The target is an SseB protein N-terminal domain-containing protein from Zhihengliuella. Its binding site combines a strand available for backbone pairing, an adjoining hydrophobic patch, and surrounding loops and helices rich in glutamate. The binder is an 84-residue minibinder. All structures and binding effects described here are computed, and would have to be confirmed by experiment.

Target sequence: MSETPETNESPATGAPEFNPDAPQNDLEAALVAGQQDPEKAGEVIATFLNSEIFFLSSEEVTEESKDVAPLVLQNPDGEPRIAVFSDLRRVPEQYIETAPFGVKVTGAAVVQNLNGAGLVLNAGHQIGFEIPAEGVEAIRQDFRPVTPEEDA

Starting binder sequence: QSLKEKKEKMYKFIYKLMKKSAKKDKGGERVVFSMRQFNLAARNLQKLNKIGDNDEEKFEKLRKQFIEDVKKYFGEEEALKYLQ

Predicted starting complex, target first:
Amino acid sequence: MSETPETNESPATGAPEFNPDAPQNDLEAALVAGQQDPEKAGEVIATFLNSEIFFLSSEEVTEESKDVAPLVLQNPDGEPRIAVFSDLRRVPEQYIETAPFGVKVTGAAVVQNLNGAGLVLNAGHQIGFEIPAEGVEAIRQDFRPVTPEEDA
Amino acid sequence: QSLKEKKEKMYKFIYKLMKKSAKKDKGGERVVFSMRQFNLAARNLQKLNKIGDNDEEKFEKLRKQFIEDVKKYFGEEEALKYLQ
Repeated sequence: MSETPETNESPATGAPEFNPDAPQNDLEAALVAGQQDPEKAGEVIATFLNSEIFFLSSEEVTEESKDVAPLVLQNPDGEPRIAVFSDLRRVPEQYIETAPFGVKVTGAAVVQNLNGAGLVLNAGHQIGFEIPAEGVEAIRQDFRPVTPEEDA
Repeated sequence: QSLKEKKEKMYKFIYKLMKKSAKKDKGGERVVFSMRQFNLAARNLQKLNKIGDNDEEKFEKLRKQFIEDVKKYFGEEEALKYLQ
């Protein structure tokens, strides 16, 4: 009788506050762990490829939108980076006027459809990363299917 | 009703609006967010987080603006749901 379990999901309990300096999901936890241990870099990439992430689009994306062009940022050296986010609350407000649609995709889908640009995850946040174009191409090649006719 | 209870009601409604900003496309495979709707909810969340549990004047100013924002981006019927 006195050991009846009680839930802490009462409506009076405040909703969780977004803390941009804390990981909000498994991908972000992997990013933090990888920042502390360089030997986890491969695990971070694998987690990213299997995670749902978001890119921003200037146009509404439908099934008829075959060549979607996501928001592209430049790093300080002027190199193009596809902007992606692990949580939409991390999107800086300044990008919304030019790219008002957030599109949920996997990291793998983004890497497979890049056109010679690197990527930046969570631009402006401590919990994020940047991959130069050469790195993205290397990742893409590791996940391309083997074509049987190449032996000829 | 206490300021804490009023803040909790607003928090719950903000998260509900964040969910409403998302739609699946007609194929049902892709989730697309209206960033204008999502950001309105997220900005009001950030403002609410900065209001202390004893600052009723700041809260009422935010609540009035929030109601107008909900009307503009989600419609008057949605704002009326909050006022219940």

In the starting design, which serves as the first lead, binder strand 2 forms backbone hydrogen bonds with target G102 and K104. Binder helix 2 lies against target L88, R89, E93 and I96, while helix 1 touches target A15. Each variant is made from the current lead and compared with it, and all mutations are in the binder.

## Variant 1

F33->L + F38->I is strongly disfavored by the calculation. In the lead, F33 on strand 2 rests against target F54, L88 and G102, and F38 on helix 2 meets target L88 and R89. The variant cannot be placed reliably on the target. Smaller aliphatic side chains may cover this surface poorly, although the two effects cannot be separated.

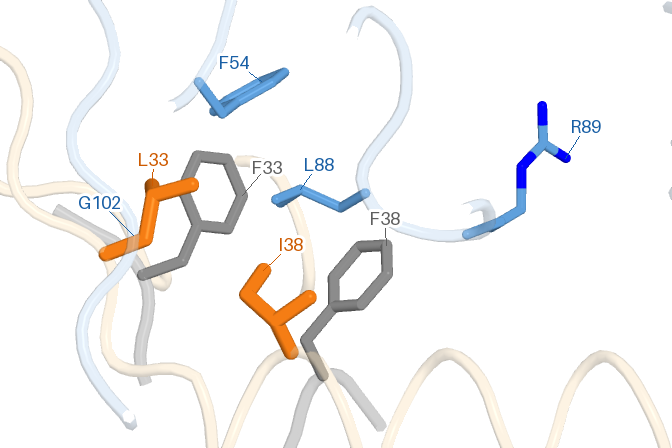
F33->L + F38->I near target F54, L88, R89 and G102, with old side chains gray, new ones orange and target residues blue. Here and below, any dashes link polar atoms that lie close in one sampled model; the text counts only contacts that most of the models share.

## Variant 2

With the loop mutation D25->N, predicted binding is essentially unchanged. The amide removes a negative charge close to target E63 and contacts T62 and E63, while binder V31 gains packing against target K104. The original repulsion seems to cost little, and D25 is retained.

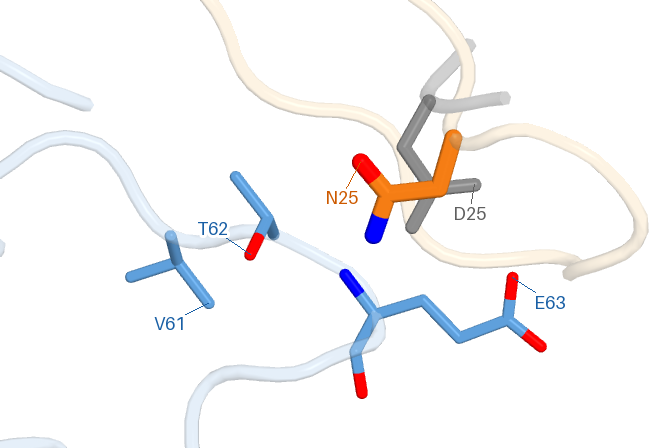
D25->N beside target V61, T62 and E63.

## Variant 3

Y15->F + F38->M ranks worse than the current lead. Y15 on helix 1, which contacts target A15, loses its hydroxyl, and position 38 loses the ring that lies against target L88 and R89. No dependable bound arrangement emerges, and either mutation could be responsible.

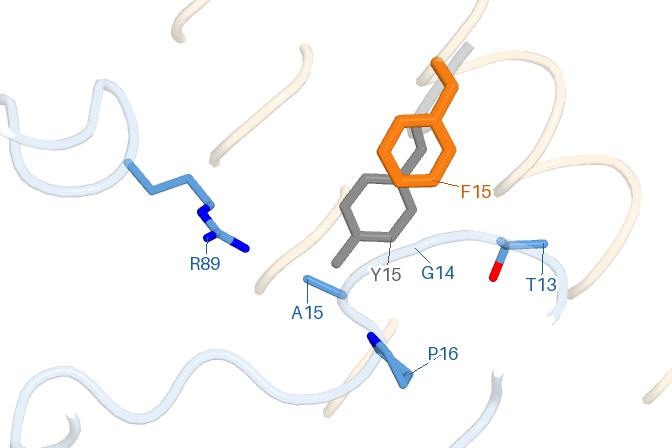
Y15->F with target A15, P16 and R89.

## Variant 4

M35->Y + F38->M is predicted to be very harmful. M35 on helix 2 normally nestles among target L56, L88, V91, I96 and P100 to G102, with a backbone hydrogen bond to P100. A rigid tyrosine may fit that pocket badly, but the variant's placement is uncertain and F38 is also replaced.

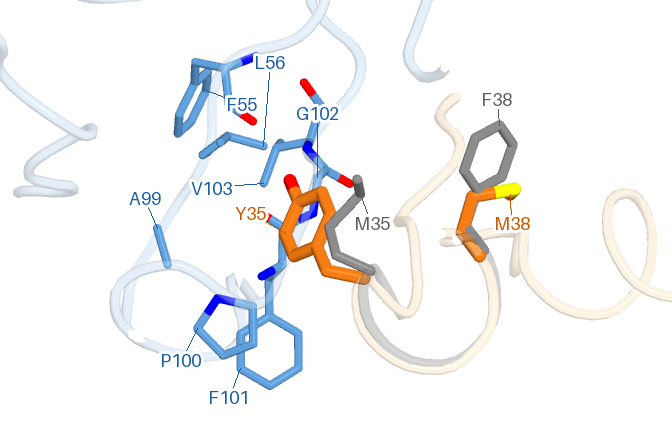
M35->Y + F38->M superimposed on the lead's pose, near target L56 and A99 to V103.

## Variant 5

R30->L, in the loop before strand 2, greatly improves predicted binding. Arginine contacts target V61 and V103 but forms no salt bridge with the nearby glutamates. Leucine lies along target V61, T62 and E63, suggesting that compact nonpolar packing suits this loop better than a positive charge does, despite its acidity. This variant becomes the current lead.

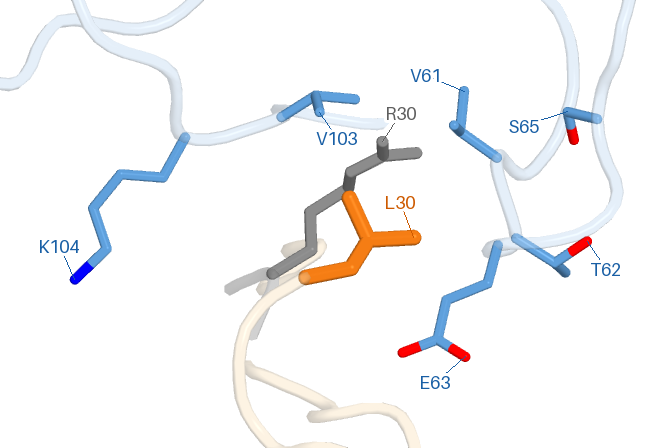
R30->L alongside target V61, T62, E63 and V103.

## Variant 6

M35->L is predicted to be harmless, with no clear gain. Leucine keeps the backbone hydrogen bond to target P100 and most pocket contacts, though it no longer reaches L56 or V91. A salt bridge from binder R36 to target E97 also disappears. The pocket apparently accepts another aliphatic residue of similar size. The lead keeps M35.

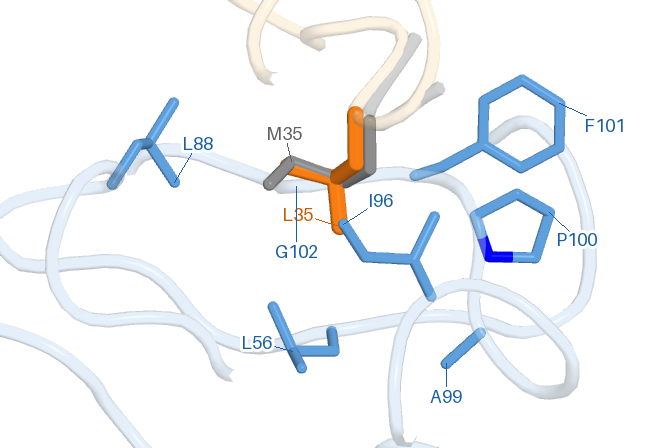
M35->L among target L56, L88, I96 and P100.

## Variant 7

Predicted binding is sharply reduced by M35->D + D53->Y. Binder loop residue D53 has no persistent target contact in the lead, and the variant yields no trustworthy complex. Placing a carboxylate in the hydrophobic pocket around position 35 is the likelier cause, though it is not tested alone.

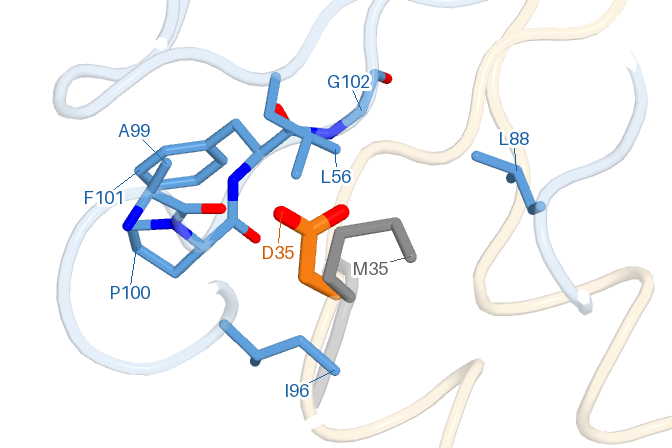
M35->D overlaid on the lead's pose, with target L56, L88, I96 and P100.

## Variant 8

K4->Q + R36->A ranks about level with the current lead. Position 4 on helix 1 makes no lasting target contact in either form. On helix 2, R36 gives up its salt bridge to target E97 and its packing on P100, leaving an alanine that only grazes I96. Binder L30 also loses contact with target E63. These interactions appear dispensable, but neither mutation is kept.

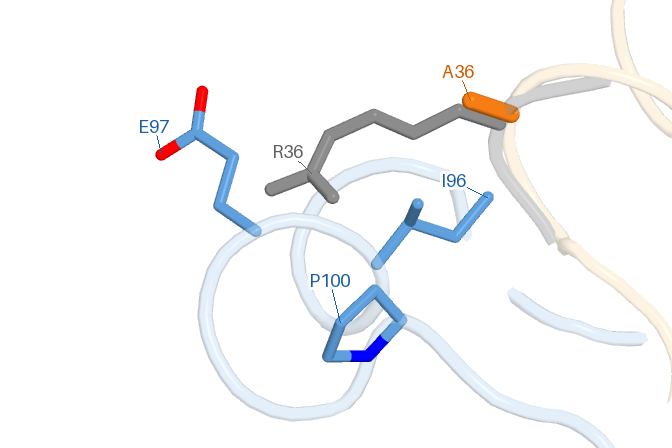
R36->A near target I96, E97 and P100.

## Variant 9

F38->L alone ranks far worse. Without the phenyl ring against target L88 and R89, the binder has no well-defined position on the target. Since leucine is also hydrophobic, the ring's size and flat face probably matter, as is plausible beside an arginine.

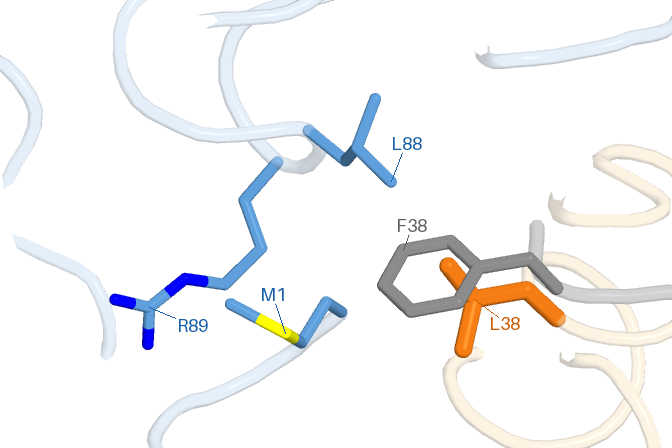
F38->L next to target L88 and R89.

## Variant 10

The calculation favors L45->E + N49->Q, both on helix 2. L45 only brushes target A15, whereas E45 forms a salt bridge with target R89. N49 skims target A15 to E17, while the longer Q49 packs against E17 and hydrogen-bonds to the F18 backbone. Binder Y15 loses its contact with target A15. The new polar interactions plausibly outweigh that loss, although their separate shares are unknown. Both mutations enter the current lead.

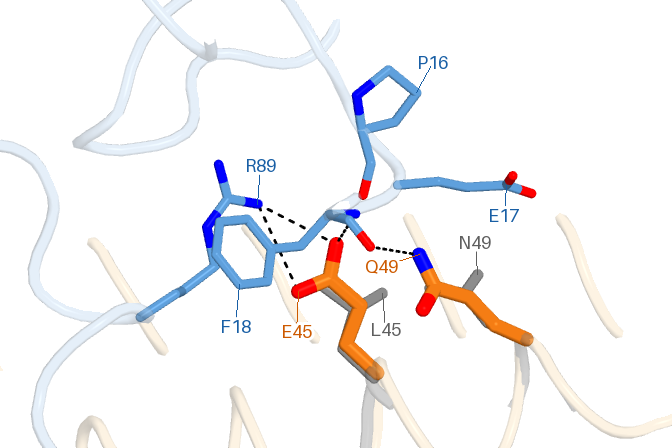
L45->E + N49->Q with target P16, E17, F18 and R89, the old binder superimposed on the new pose.

## Variant 11

Y15->L + M35->W greatly reduces predicted binding. In the lead, Y15 now has only a marginal contact with target N8, while M35 still fills its pocket. Tryptophan may be too bulky there, but with two mutations and no reliable bound model, this remains an inference.

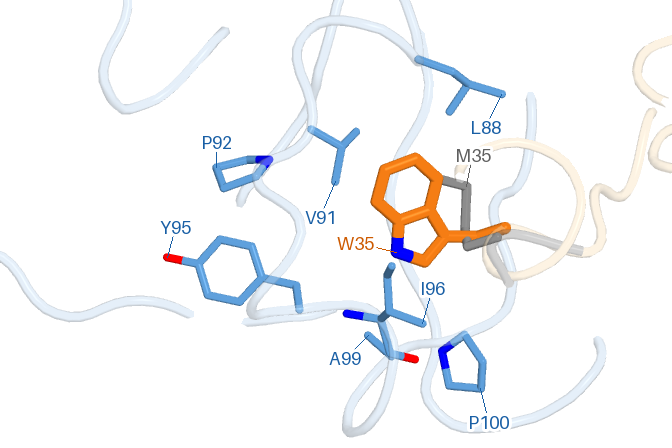
M35->W amid target L88, V91, I96 and P100.

## Variant 12

E45->Y is disfavored. Tyrosine trades the salt bridge with target R89 for packing on A15 and P16, and binder Q49 stops packing against target E17. Charge pairing seems more valuable here than aromatic contact with the target loop.

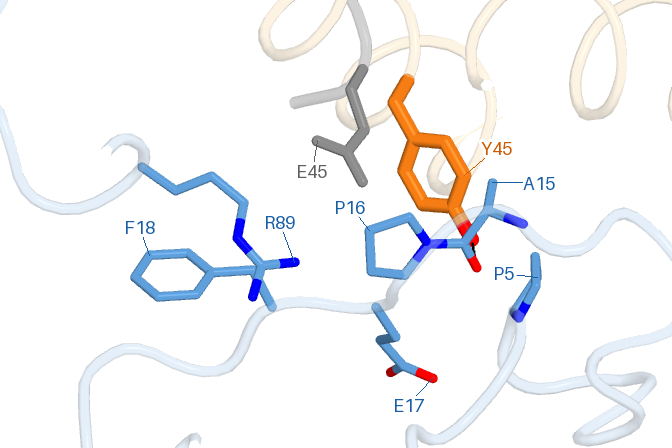
E45->Y near target A15, P16, E17 and R89.

## Variant 13

A42->I, on helix 2, is predicted to be harmful. Alanine scarcely reaches target R89, whereas isoleucine packs against it, so the contacts alone do not explain the result. The branched side chain might crowd an arginine already engaged by binder F38 and E45.

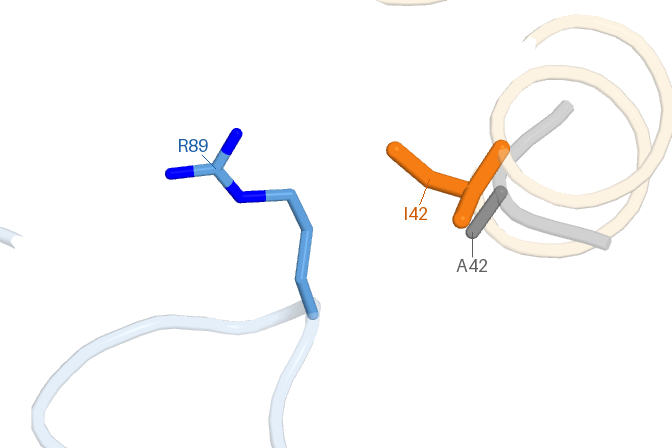
A42->I beside target R89.

## Variant 14

M18->G + L30->Y ranks far below the current lead. Glycine removes the light contact between position 18, on helix 1, and target R89. Tyrosine keeps target V61 and T62 but loses E63. The binder shifts, gaining a salt bridge from its K50 to target E17 and losing the one from E45 to target R89. A destabilized helix, an oversized loop residue or both could be responsible.

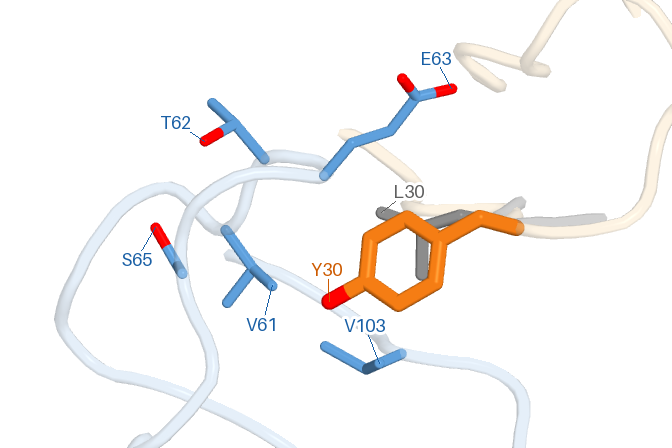
L30->Y with target V61, T62 and E63.

## Variant 15

The calculation strongly disfavors R36->L + F38->Y. Position 36 moves its contact from target P100 to I96, Y38 keeps target L88 but loses R89, and binder L30 loses target E63. Because alanine is tolerated at 36, the added hydroxyl at 38 is the more probable cause, though leucine may contribute.

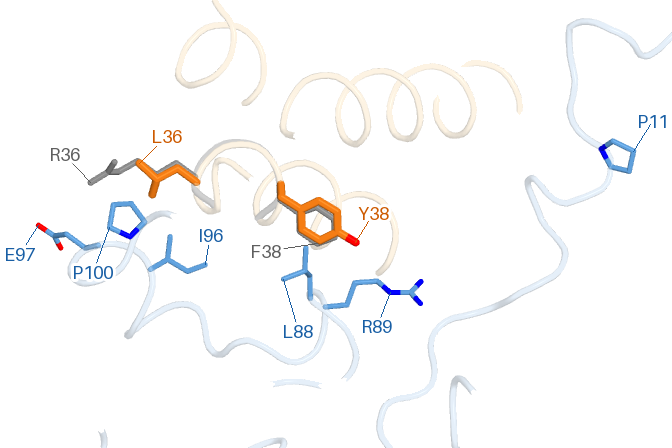
R36->L + F38->Y near target L88, R89, I96 and P100.

## Variant 16

Predicted binding is reduced by M18->D. Methionine lightly touches target R89, but aspartate makes no stable target contact despite its complementary charge. It may be too short to reach, and it is also a poorer helix former.

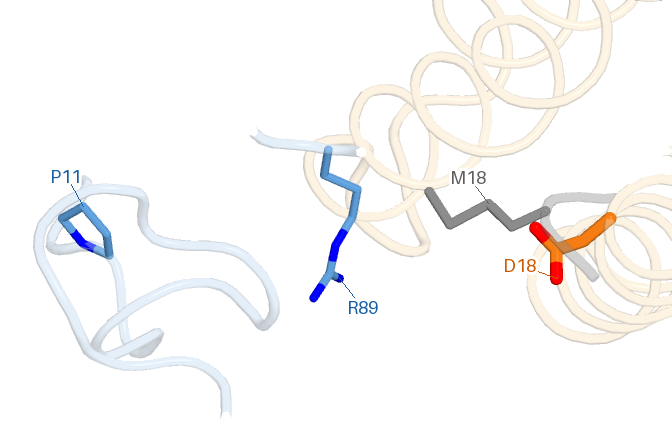
M18->D with target P11 and R89.

## Variant 17

F33->Y + L40->M is predicted to be helpful. Y33 preserves the packing on target F54, L88 and G102 and the backbone hydrogen bond to G102. Position 40 on helix 2 has no consistent target contact before or after. The contacts therefore do not explain the gain, and neither mutation can be credited alone. Both are carried into the current lead.

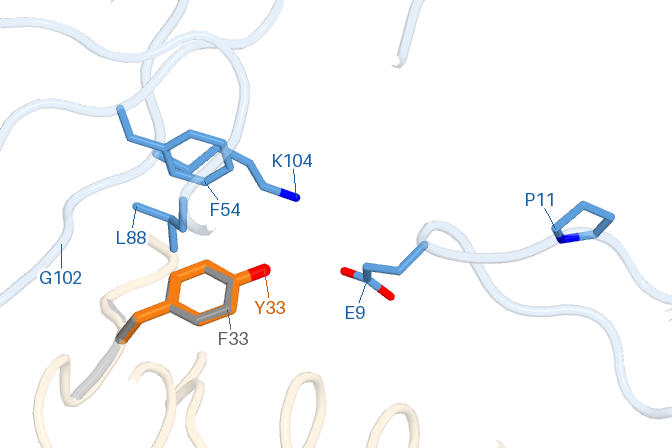
F33->Y among target F54, L88, G102 and K104.

## Variant 18

F38->K ranks much worse. The ring covering target L88 and R89 is lost, and no credible bound geometry is found. As with leucine, the missing aromatic surface is a likely reason, and lysine's positive charge may also repel R89.

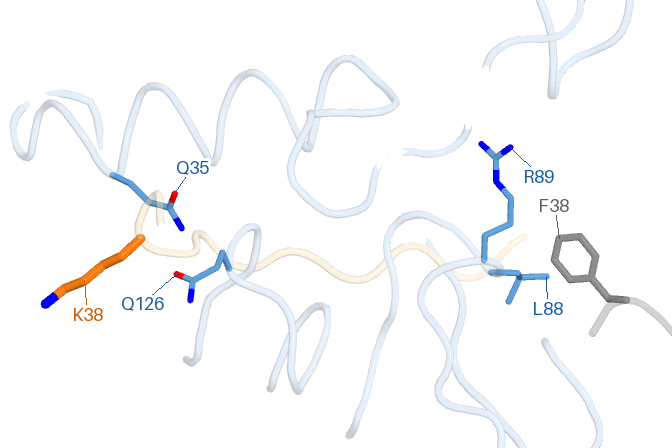
F38->K placed on the lead's pose, beside target L88 and R89.

## Variant 19

M18->W + L30->S is heavily disfavored. M18 packs against target R89 in this lead, but tryptophan holds no target contact. Serine leaves target V61, T62 and E63 and merely brushes K104. The binder moves, losing the packing of its Y15 on target P16 and the salt bridge from E45 to target R89. Loss of leucine's nonpolar surface probably contributes, though the mutations are not separated.

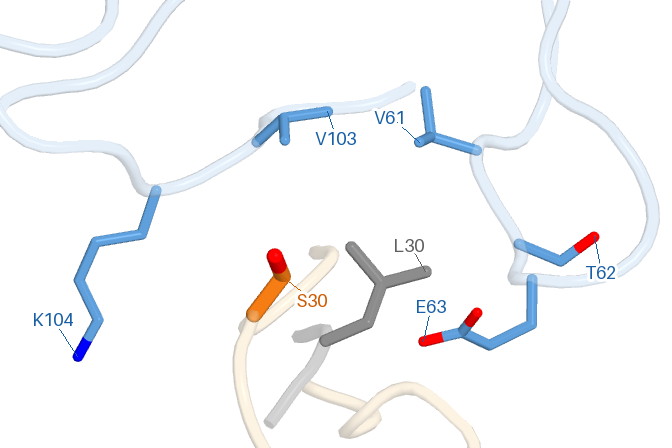
L30->S near target V61, T62, E63 and K104.

## Final design

The best design is variant 17, which carries R30->L + F33->Y + L40->M + L45->E + N49->Q and ranks far better than the start, with a confidently predicted interface.

Final binder sequence: QSLKEKKEKMYKFIYKLMKKSAKKDKGGELVVYSMRQFNMAARNEQKLQKIGDNDEEKFEKLRKQFIEDVKKYFGEEEALKYLQ

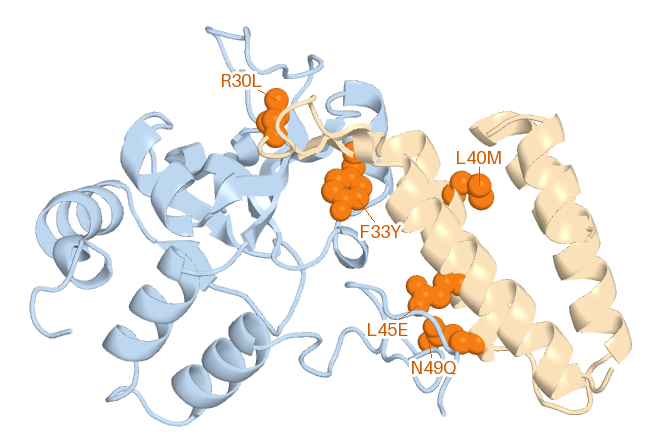
The final complex, with the target pale blue, the binder pale orange and side chains that differ from the start as orange spheres.

## What the predictions favor

The predictions favor a binder that pairs its backbone at positions 31 and 33 with target K104 and G102 and covers the neighboring hydrophobic patch. Position 33 suits an aromatic ring against target F54 and L88. Position 35 suits methionine or leucine in the pocket by target I96 and P100. Position 38 prefers phenylalanine against target L88 and R89, as every variant replacing it ranks worse.

Around this core, leucine is favored at 30 against the target loop from V61 to E63. Glutamate at 45 pairs with target R89, accompanied by glutamine at 49 reaching the target F18 backbone. Alanine at 42 and methionine at 18 are preferred over the alternatives tried.

The calculations argue against large aromatic or acidic residues at 35 and against tyrosine or serine at 30, although each of these is tested only alongside another mutation. Charge matters selectively: neutralizing binder D25 or removing the R36 salt bridge leaves predicted binding about the same, whereas replacing E45 with tyrosine reduces it.